# Mutating an antibody Fv against a clostridial acyl carrier protein

The target was an acyl carrier protein from Clostridia: MKEKILQICKNIDDTIDYSVDGLVDNGLLDSVTLIEIVSGLEDTLKISIPYEEISPENFNSIDAMIKMVTRYV

The starting Fv, numbered sequentially along each chain, was: VH: EVQLVESGGGLVQPGGSLRLSCAASGLTFSKYASRWVRQAPGKGLEWVSLIRRKGTTYYADSVKGRFIISRHNSKNILYLQMNSLRAEDTAVYFCARILPGGNLDVWGQGTAVTVSA VL: DIQLTQSPSFLSASVGDRVTITCRASQGVYFFLAWYQQKPGRAPKLLIYAVSNLQSGVPSRFSGSGSGTVFTLTISSLQPEDFATYYCQQDISYEATFGQGTKLEIK

Modelled complex:
């Protein structure tokens, strides 16, 4: 799961260090990148992410994304 | 401690050009997305341009093809080259940094541009 | 293109009043919704980011709420320094649209 999500993120923007915390809070993920990652997660994992799950808490790290996504797989 | 200062505004005739500059202290433009936003006299805020952290640029339809946002990383300056200026481009122009949630958390004081015959 | 409509466009209130300004988006903007204060002749100042987060240095009488397409800015007890124009702003894409503004006047 982690490696799959990391690859989805890197396919969208490979210049970001995804190993850090605060991806949203520190401005590394802008709105365009974040929405593209959501679409990539939904398309690749064949899931539908609820609107309310799109939050800084769930996208501030790869581990947060994993925790969120596993609720829907 | 973070500060943005715009310069380069002035009076120009229709069809003319101006280059706006935004100097930063306490932040590095190459680490963040940044915008130009304008405000016509007595009007609301209107976005003009975006430069994303990795350098991709975007423009409002009203300025597309006439304005160019850029940055000089070693000088730490954001630019807006404005060409083929029109009366409707008359506004105060602000530069601003983008942080979490697309927020414009640091703004300059603005520089006034007047386009008039 | 996403339109933001603020209501009211003008508001007259007294010091100590509770004031609420509404921002309606033409489509969902997730958490990419911010509120700004602008005084005449000054740059806008960020008040609230990500719908409900108070920017550092902003008095706690300011608060934001909402979800989906409807968002509110609340001033719990209006102070003389709060007369200004207030804008909501979304940034879900490359385009950042602002509401038309709400001018808050002291009665």
């Amino acid at each position: 799961m982690k490696e799959k999500i990391l690859q989805i993120c890197k396919n969208i923007d490979d210049t970001i260090d995804y190993s850090v915390d605060g991806l949203v809070d520190n401005g590394l993920l802008d709105s365009v990148t974040l929405i593209e990652i959501v679409s990539g997660l939904e398309d690749t994992l064949k899931i539908s992410i609820p609107y309310e799950e799109i939050s800084p808490e769930n996208f501030n790290s790869i581990d947060a994304m994993i925790k969120m996504v596993t609720r829907y797989v | 401690e973070v500060q943005l200062v715009e310069s380069g505004g002035g009076l120009v005739q229709p069809g003319g050009s101006l280059r706006l500059s935004c100097a930063a202290s306490g932040l590095t433009f190459s680490k963040y997305a940044s915008r130009w936003v304008r405000q016509a006299p007595g009007k609301g805020l209107e976005w003009v341009s975006l430069i994303r952290r990795k350098g991709t640029t975007y423009y409002a339809d009203s300025v597309k093809g006439r304005f160019i946002i850029s940055r000089h990383n070693s000088k730490n300056i954001l630019y807006l080259q404005m060409n083929s200026l029109r009366a409707e481009d008359t506004a105060v122009y602000f530069c601003a940094r983008i942080l979490p949630g697309g927020n414009l958390d640091v703004w300059g004081q603005g520089t006034a541009v007047t386009v008039s015959a | 293109d996403i339109q933001l409509t603020q209501s009211p466009s003008f508001l007259s209130a007294s010091v100590g009043d509770r004031v609420t300004i509404t921002c309606r988006a033409s489509q969902g903007v997730y958490f990419f919704l911010a509120w700004y204060q602008q005084k005449p002749g000054r740059a806008p100042k960020l008040l609230i980011y990500a719908v409900s987060n108070l920017q550092s240095g902003v008095p706690s009488r300011f608060s934001g709420s909402g979800s989906g397409t409807v968002f509110t800015l609340t001033i719990s007890s209006l102070q003389p320094e709060d007369f200004a124009t207030y804008y909501c702003q979304q940034d879900i894409s490359y385009e950042a649209t602002f509401g038309q503004g709400t001018k808050l006047e002291i009665k």

Nothing was measured in the laboratory, and every structure and outcome below is a computer prediction.

## The heavy-chain loops and light CDR-L1

Round 1 built the heavy G102->I variant from the starting design, which served as the baseline until a better one replaced it. The variant was predicted to bind about as strongly as the baseline. The glycine, in CDR-H3, had made no consistent contact with the target. Isoleucine reached target G27, but heavy P100 lost its contact with target D25. One contact may simply have offset the other, and the mutation was not kept.

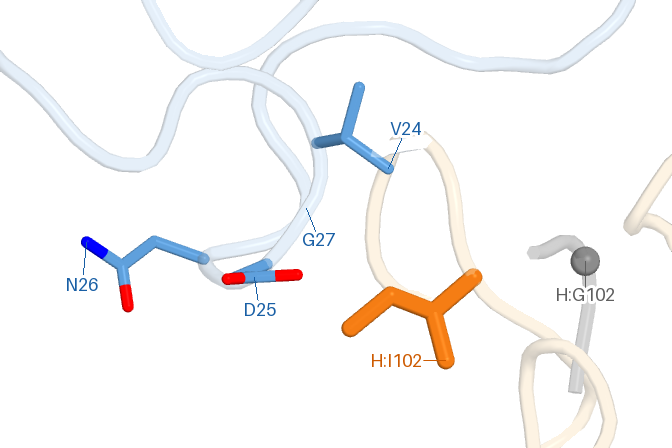
Heavy G102->I near target V24, D25, N26 and G27, with the old side chain in gray, the new one in orange and target residues in blue. In every panel, a dashed line is a polar contact in that particular model; the description keeps to bonds found in a majority of the models.

In round 2, the modeled complex suggested that light F31->L + light Y94->T greatly loosened binding. Light F31, in CDR-L1, had rested against a mostly hydrophobic patch formed by target V24, L34, I54, S55 and P56. Leucine reached only I54 and S55. In CDR-L3, light Y94 had covered target V32, which threonine merely grazed. The backbone hydrogen bond between light Y30 and target Y51 also disappeared. Both mutations reduced nonpolar contact, so this round could not assign the loss to either. Both were discarded.

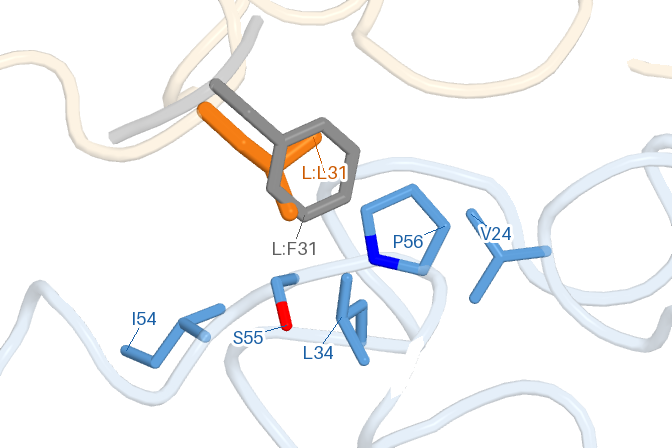
Light F31->L beside target V24, L34, I54, S55 and P56.

In terms of predicted binding, heavy R52->W in round 3 was a large step backward. This CDR-H2 arginine had formed a salt bridge with target D30, lain against V32 and hydrogen bonded to T33. Tryptophan has no positive charge and is bulky and rigid, so it probably could not fill those roles. The model could not place the variant reliably, leaving no new contacts to interpret. Arginine stayed.

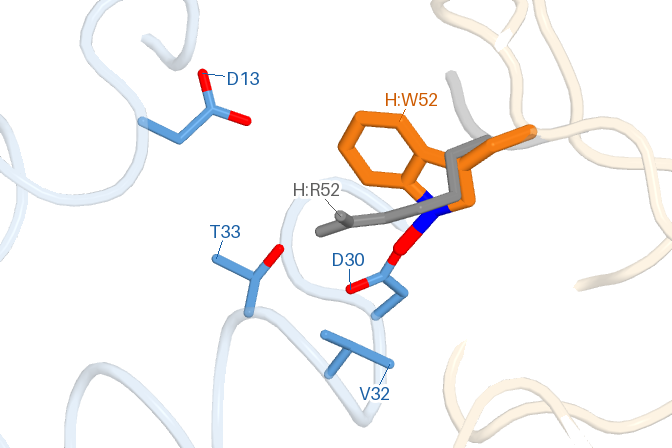
Heavy R52->W with target D13, D30, V32 and T33.

After light F31->Y in round 4, the computed affinity was lower. Tyrosine touched the same target residues as phenylalanine, namely V24, L34, I54, S55 and P56, so the contacts did not explain the decline. One possibility is that the added hydroxyl was poorly accommodated, since a polar group that gives up water in a nonpolar patch needs a new partner. The baseline kept phenylalanine.

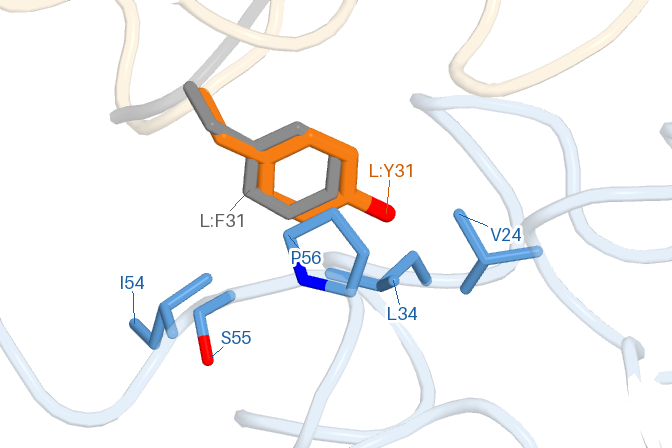
Light F31->Y against target V24, L34, I54, S55 and P56.

For round 5, the heavy K54->R + light F31->D variant was built from the baseline, and it was predicted to be much the weaker binder. Heavy K54 had lain against target D13, and light F31 had covered the hydrophobic patch. No dependable bound structure emerged for the variant. Arginine preserves the charge of lysine, whereas aspartate puts a small, charged group in place of a nonpolar ring. The aspartate was therefore the likelier cause on chemical grounds, although the two were not separated. Neither was kept.

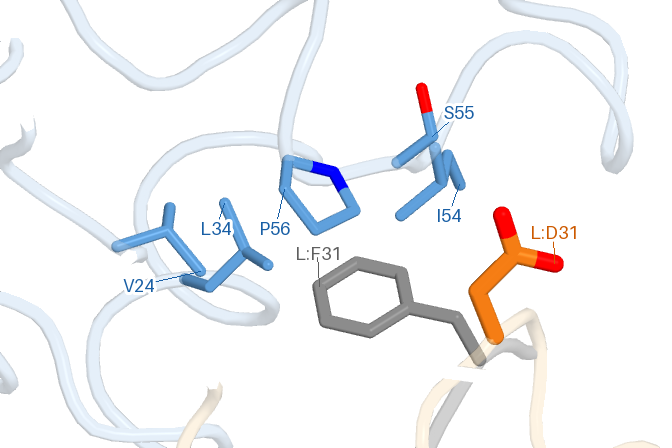
Light F31->D with target V24, L34, I54, S55 and P56.

## Around target D30 and S31

The model of round 6 suggested that light I92->L tightened binding. The CDR-L3 isoleucine had only brushed target S31 and I35. With leucine, the side chain settled against I35 and a backbone hydrogen bond formed with S31. The two amino acids are the same size, but isoleucine branches right beside the backbone and leucine one carbon farther out. That difference may have let the loop approach the target more closely. This variant became the baseline.

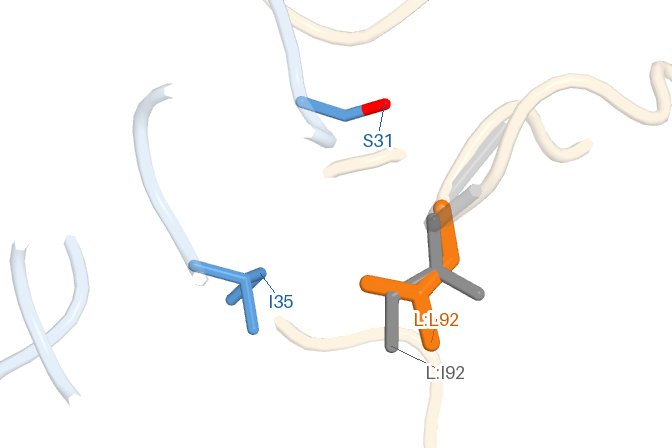
Light I92->L next to target S31 and I35.

Heavy R52->Y, in round 7, was a major setback for predicted binding. Tyrosine lay against target D30, but the salt bridge was gone, along with the contact with V32 and the hydrogen bond to T33. Together with the tryptophan result, this suggested that aromatic bulk could not replace a long, positively charged hydrogen-bond donor here. The mutation was dropped.

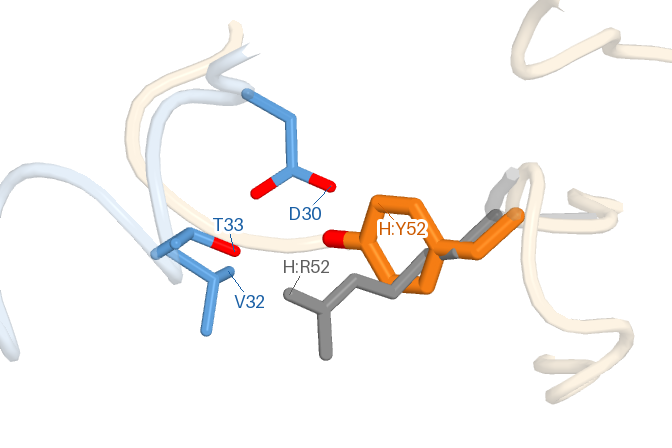
Heavy R52->Y near target D30, V32 and T33.

Following light F32->N in round 8, the expected affinity was far lower. This CDR-L1 phenylalanine had pressed against target S31, L34 and I35, while the smaller, polar asparagine made only a faint contact with S31. The backbone hydrogen bonds from light Y30 to target Y51 and from light L92 to target S31 were also lost, which suggested that the ring helped seat its neighbors. A new salt bridge between heavy R52 and target E36 did not make up the difference, and phenylalanine was retained.

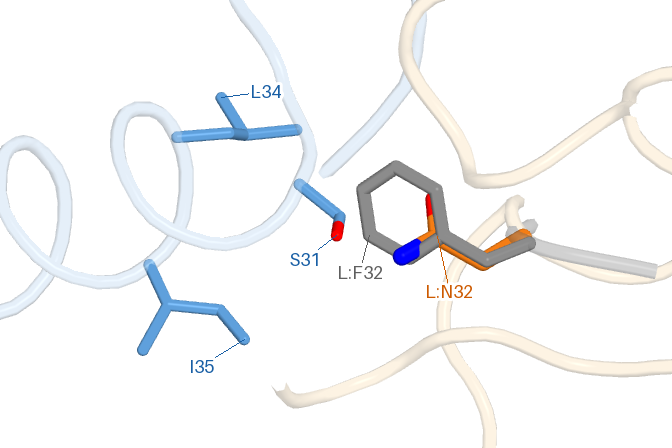
Light F32->N with target S31, L34 and I35.

## CDR-H3 and its flanking loops

Round 9 introduced heavy P100->G into the baseline and produced a much stronger predicted binder. The proline had been resting on target G27, whereas glycine made only light contact with V24, D25 and G27. Those contacts did not account for so large a gain. Proline restricts the backbone and lacks an amide hydrogen, while glycine is flexible and has one to donate. The mutation may thus have allowed CDR-H3 to fit this stretch of the target better. It was carried forward alongside light L92.

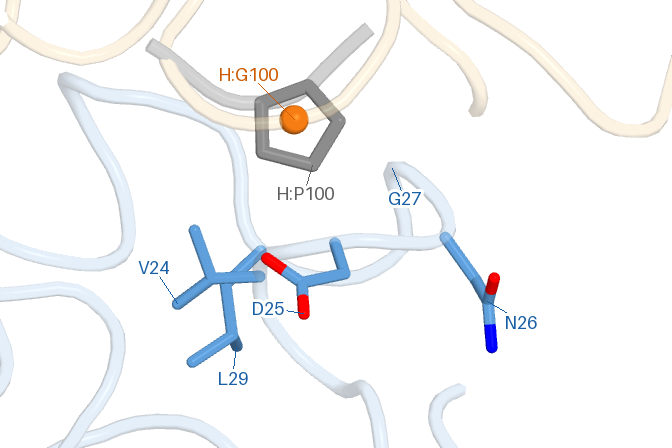
Heavy P100->G beside target V24, D25, N26, G27 and L29.

In round 10, modeling indicated that heavy R53->M + light Y30->W weakened binding. Heavy R53, in CDR-H2, had formed a salt bridge with target D13 and a hydrogen bond to T15. Methionine made neither and lay against target L28 instead. At light position 30, tryptophan preserved the tyrosine's contacts with target I35, Y51 and I54, including the backbone hydrogen bond to Y51, and added L34 and V38. Broader nonpolar contact may have been outweighed by the lost polar interactions, but neither mutation was tested alone. The baseline was unchanged.

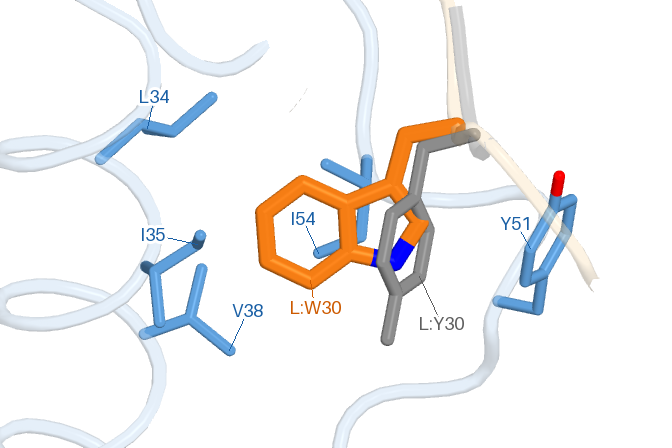
Light Y30->W among target L34, I35, V38, Y51 and I54.

Heavy L99->M, in round 11, was neither a clear gain nor a clear loss in predicted binding. Both leucine and methionine rested against target N26. These nonpolar side chains are similar in size and apparently served this CDR-H3 contact equally well. Leucine remained.

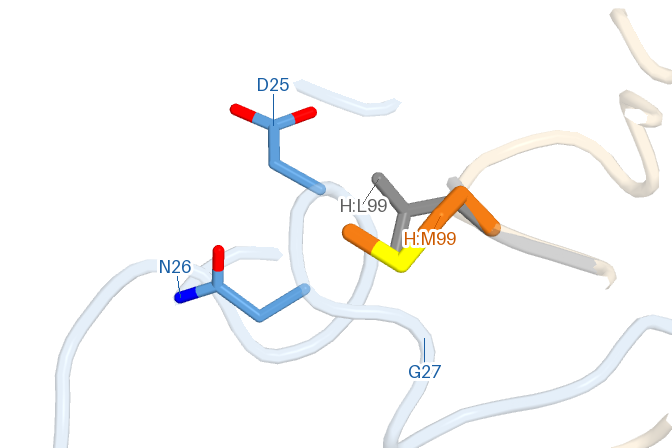
Heavy L99->M near target D25, N26 and G27.

## The light-chain surface

With light Y94->L in round 12, the computed affinity stayed about the same. Leucine covered target V32 as tyrosine had. The position therefore seemed to need neither an aromatic ring nor a hydroxyl, and an aliphatic side chain that reached the valine was enough. With no gain, the mutation was not adopted.

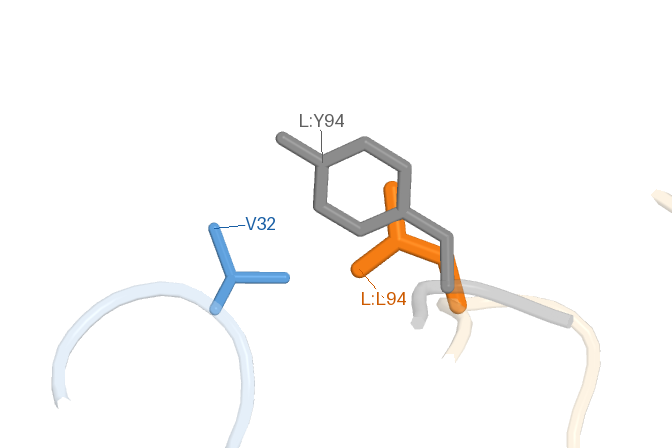
Light Y94->L against target V32.

The light D91->G + light S93->G variant was built in round 13 and was predicted to bind more strongly than the baseline. The backbone hydrogen bond between light position 91 and target S31 survived removal of the aspartate side chain. Light S93 had only skimmed target S31 and V32, but G93 formed its own backbone hydrogen bond with S31. The glycines may have let CDR-L3 turn its main chain toward the serine, and removing a negative charge near target D30 may also have helped. Their separate contributions were unknown, and both entered the baseline.

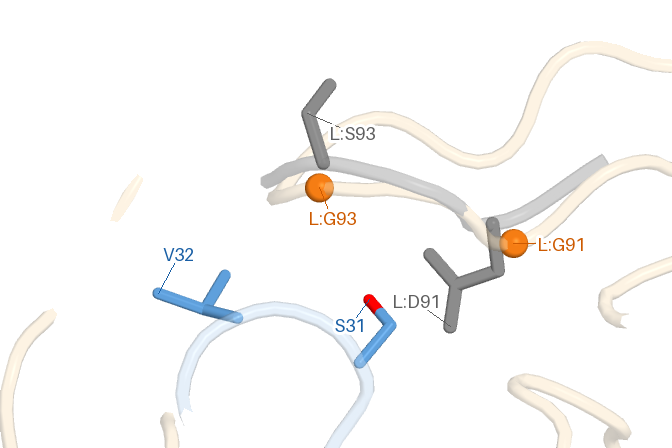
Light D91->G + light S93->G around target S31 and V32.

The complex modeled in round 14 suggested that light F31->A loosened binding sharply. Alanine retained a contact with target S55 but left V24, L34, I54 and P56. Elsewhere, heavy G100 gained a main-chain hydrogen bond with the backbone of target S31, and light A50 met target P56. These additions did not compensate, probably because a methyl group left most of the hydrophobic patch uncovered. The mutation was rejected.

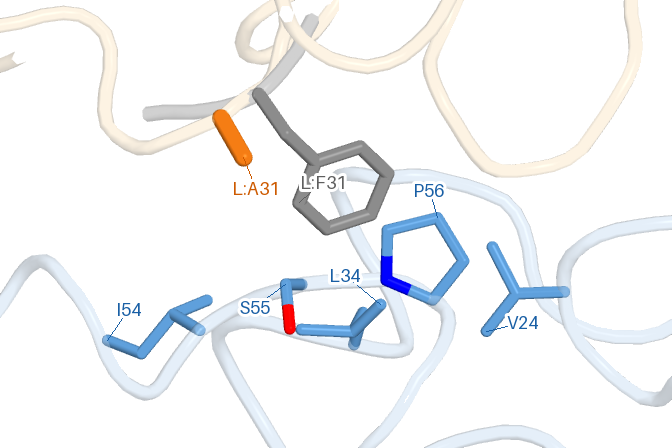
Light F31->A facing target V24, L34, I54, S55 and P56.

For predicted binding, light F31->L in round 15 was a large step down from the baseline. As in round 2, leucine touched target I54 and S55 but missed V24, L34 and P56. A new contact between heavy L99 and target G27 did not offset this. Tested alone, the mutation was damaging enough that it could have explained the round 2 result, although the baseline had since changed. Hydrophobicity was apparently insufficient without the breadth of the ring, and phenylalanine stayed.

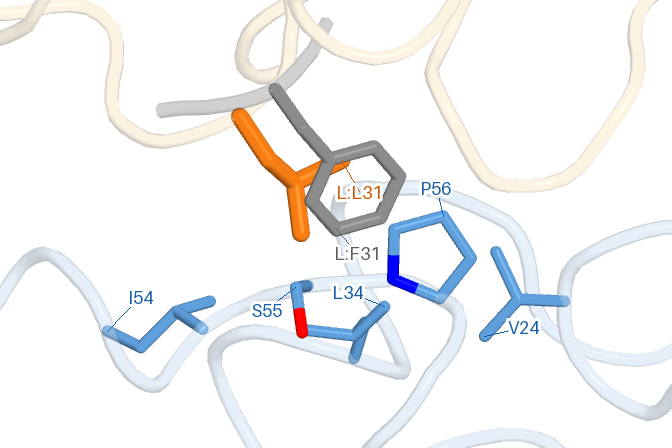
Light F31->L alongside target V24, L34, I54, S55 and P56.

## The assembled interface

The best design overall came from round 13 and carried heavy P100->G + light D91->G + light I92->L + light S93->G. It was predicted to bind far better than the starting Fv, and its interface was modeled with confidence.

Its sequence was: VH: EVQLVESGGGLVQPGGSLRLSCAASGLTFSKYASRWVRQAPGKGLEWVSLIRRKGTTYYADSVKGRFIISRHNSKNILYLQMNSLRAEDTAVYFCARILGGGNLDVWGQGTAVTVSA VL: DIQLTQSPSFLSASVGDRVTITCRASQGVYFFLAWYQQKPGRAPKLLIYAVSNLQSGVPSRFSGSGSGTVFTLTISSLQPEDFATYYCQQGLGYEATFGQGTKLEIK

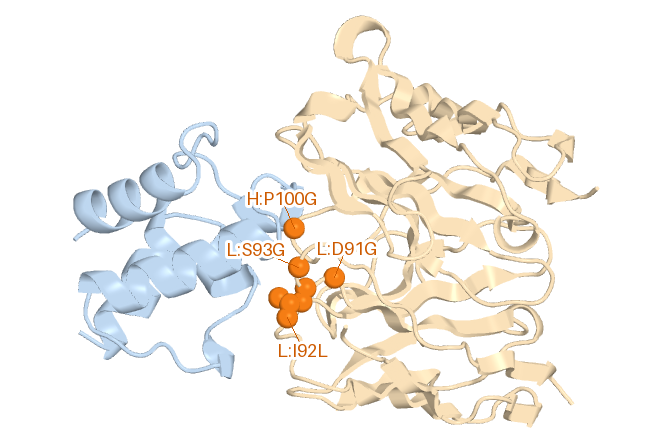
The whole final complex, with the target in pale blue, the binder in pale orange and side chains that differ from the start as orange spheres.

The predictions favored large, mainly nonpolar aromatic side chains in CDR-L1. Light F31 covered target V24, L34, I54, S55 and P56, and neither smaller residues nor tyrosine matched it. Light F32 lay against target S31 and L34 and did not tolerate asparagine. Light Y30 covered target I35, Y51 and I54, and joined light V29 and G68 in backbone hydrogen bonding with Y51.

Opposite the target's acidic residues, the predictions favored keeping the positive charges of CDR-H2. The evidence was strongest for heavy R52, which paired with target D30 and hydrogen bonded to T33. Heavy R53 and K54 both formed salt bridges with target D13 in the final model, but each had been mutated only together with another residue.

In CDR-H3 and CDR-L3, the predicted gains came from mutations that seemed to improve backbone fit. In the final model, heavy G100 hydrogen bonded to the main chain of target V24, and light G91 and G93 made backbone hydrogen bonds with target S31. Leucine was preferred to isoleucine at light 92, although its contacts were no longer prominent in that model. Heavy 99 and 102 and light 94 each accepted the nonpolar replacement tried alone there, without benefit. The predictions argued chiefly against shrinking light F31 or F32 or making them polar, placing an aromatic residue at heavy 52, and restoring proline at heavy 100.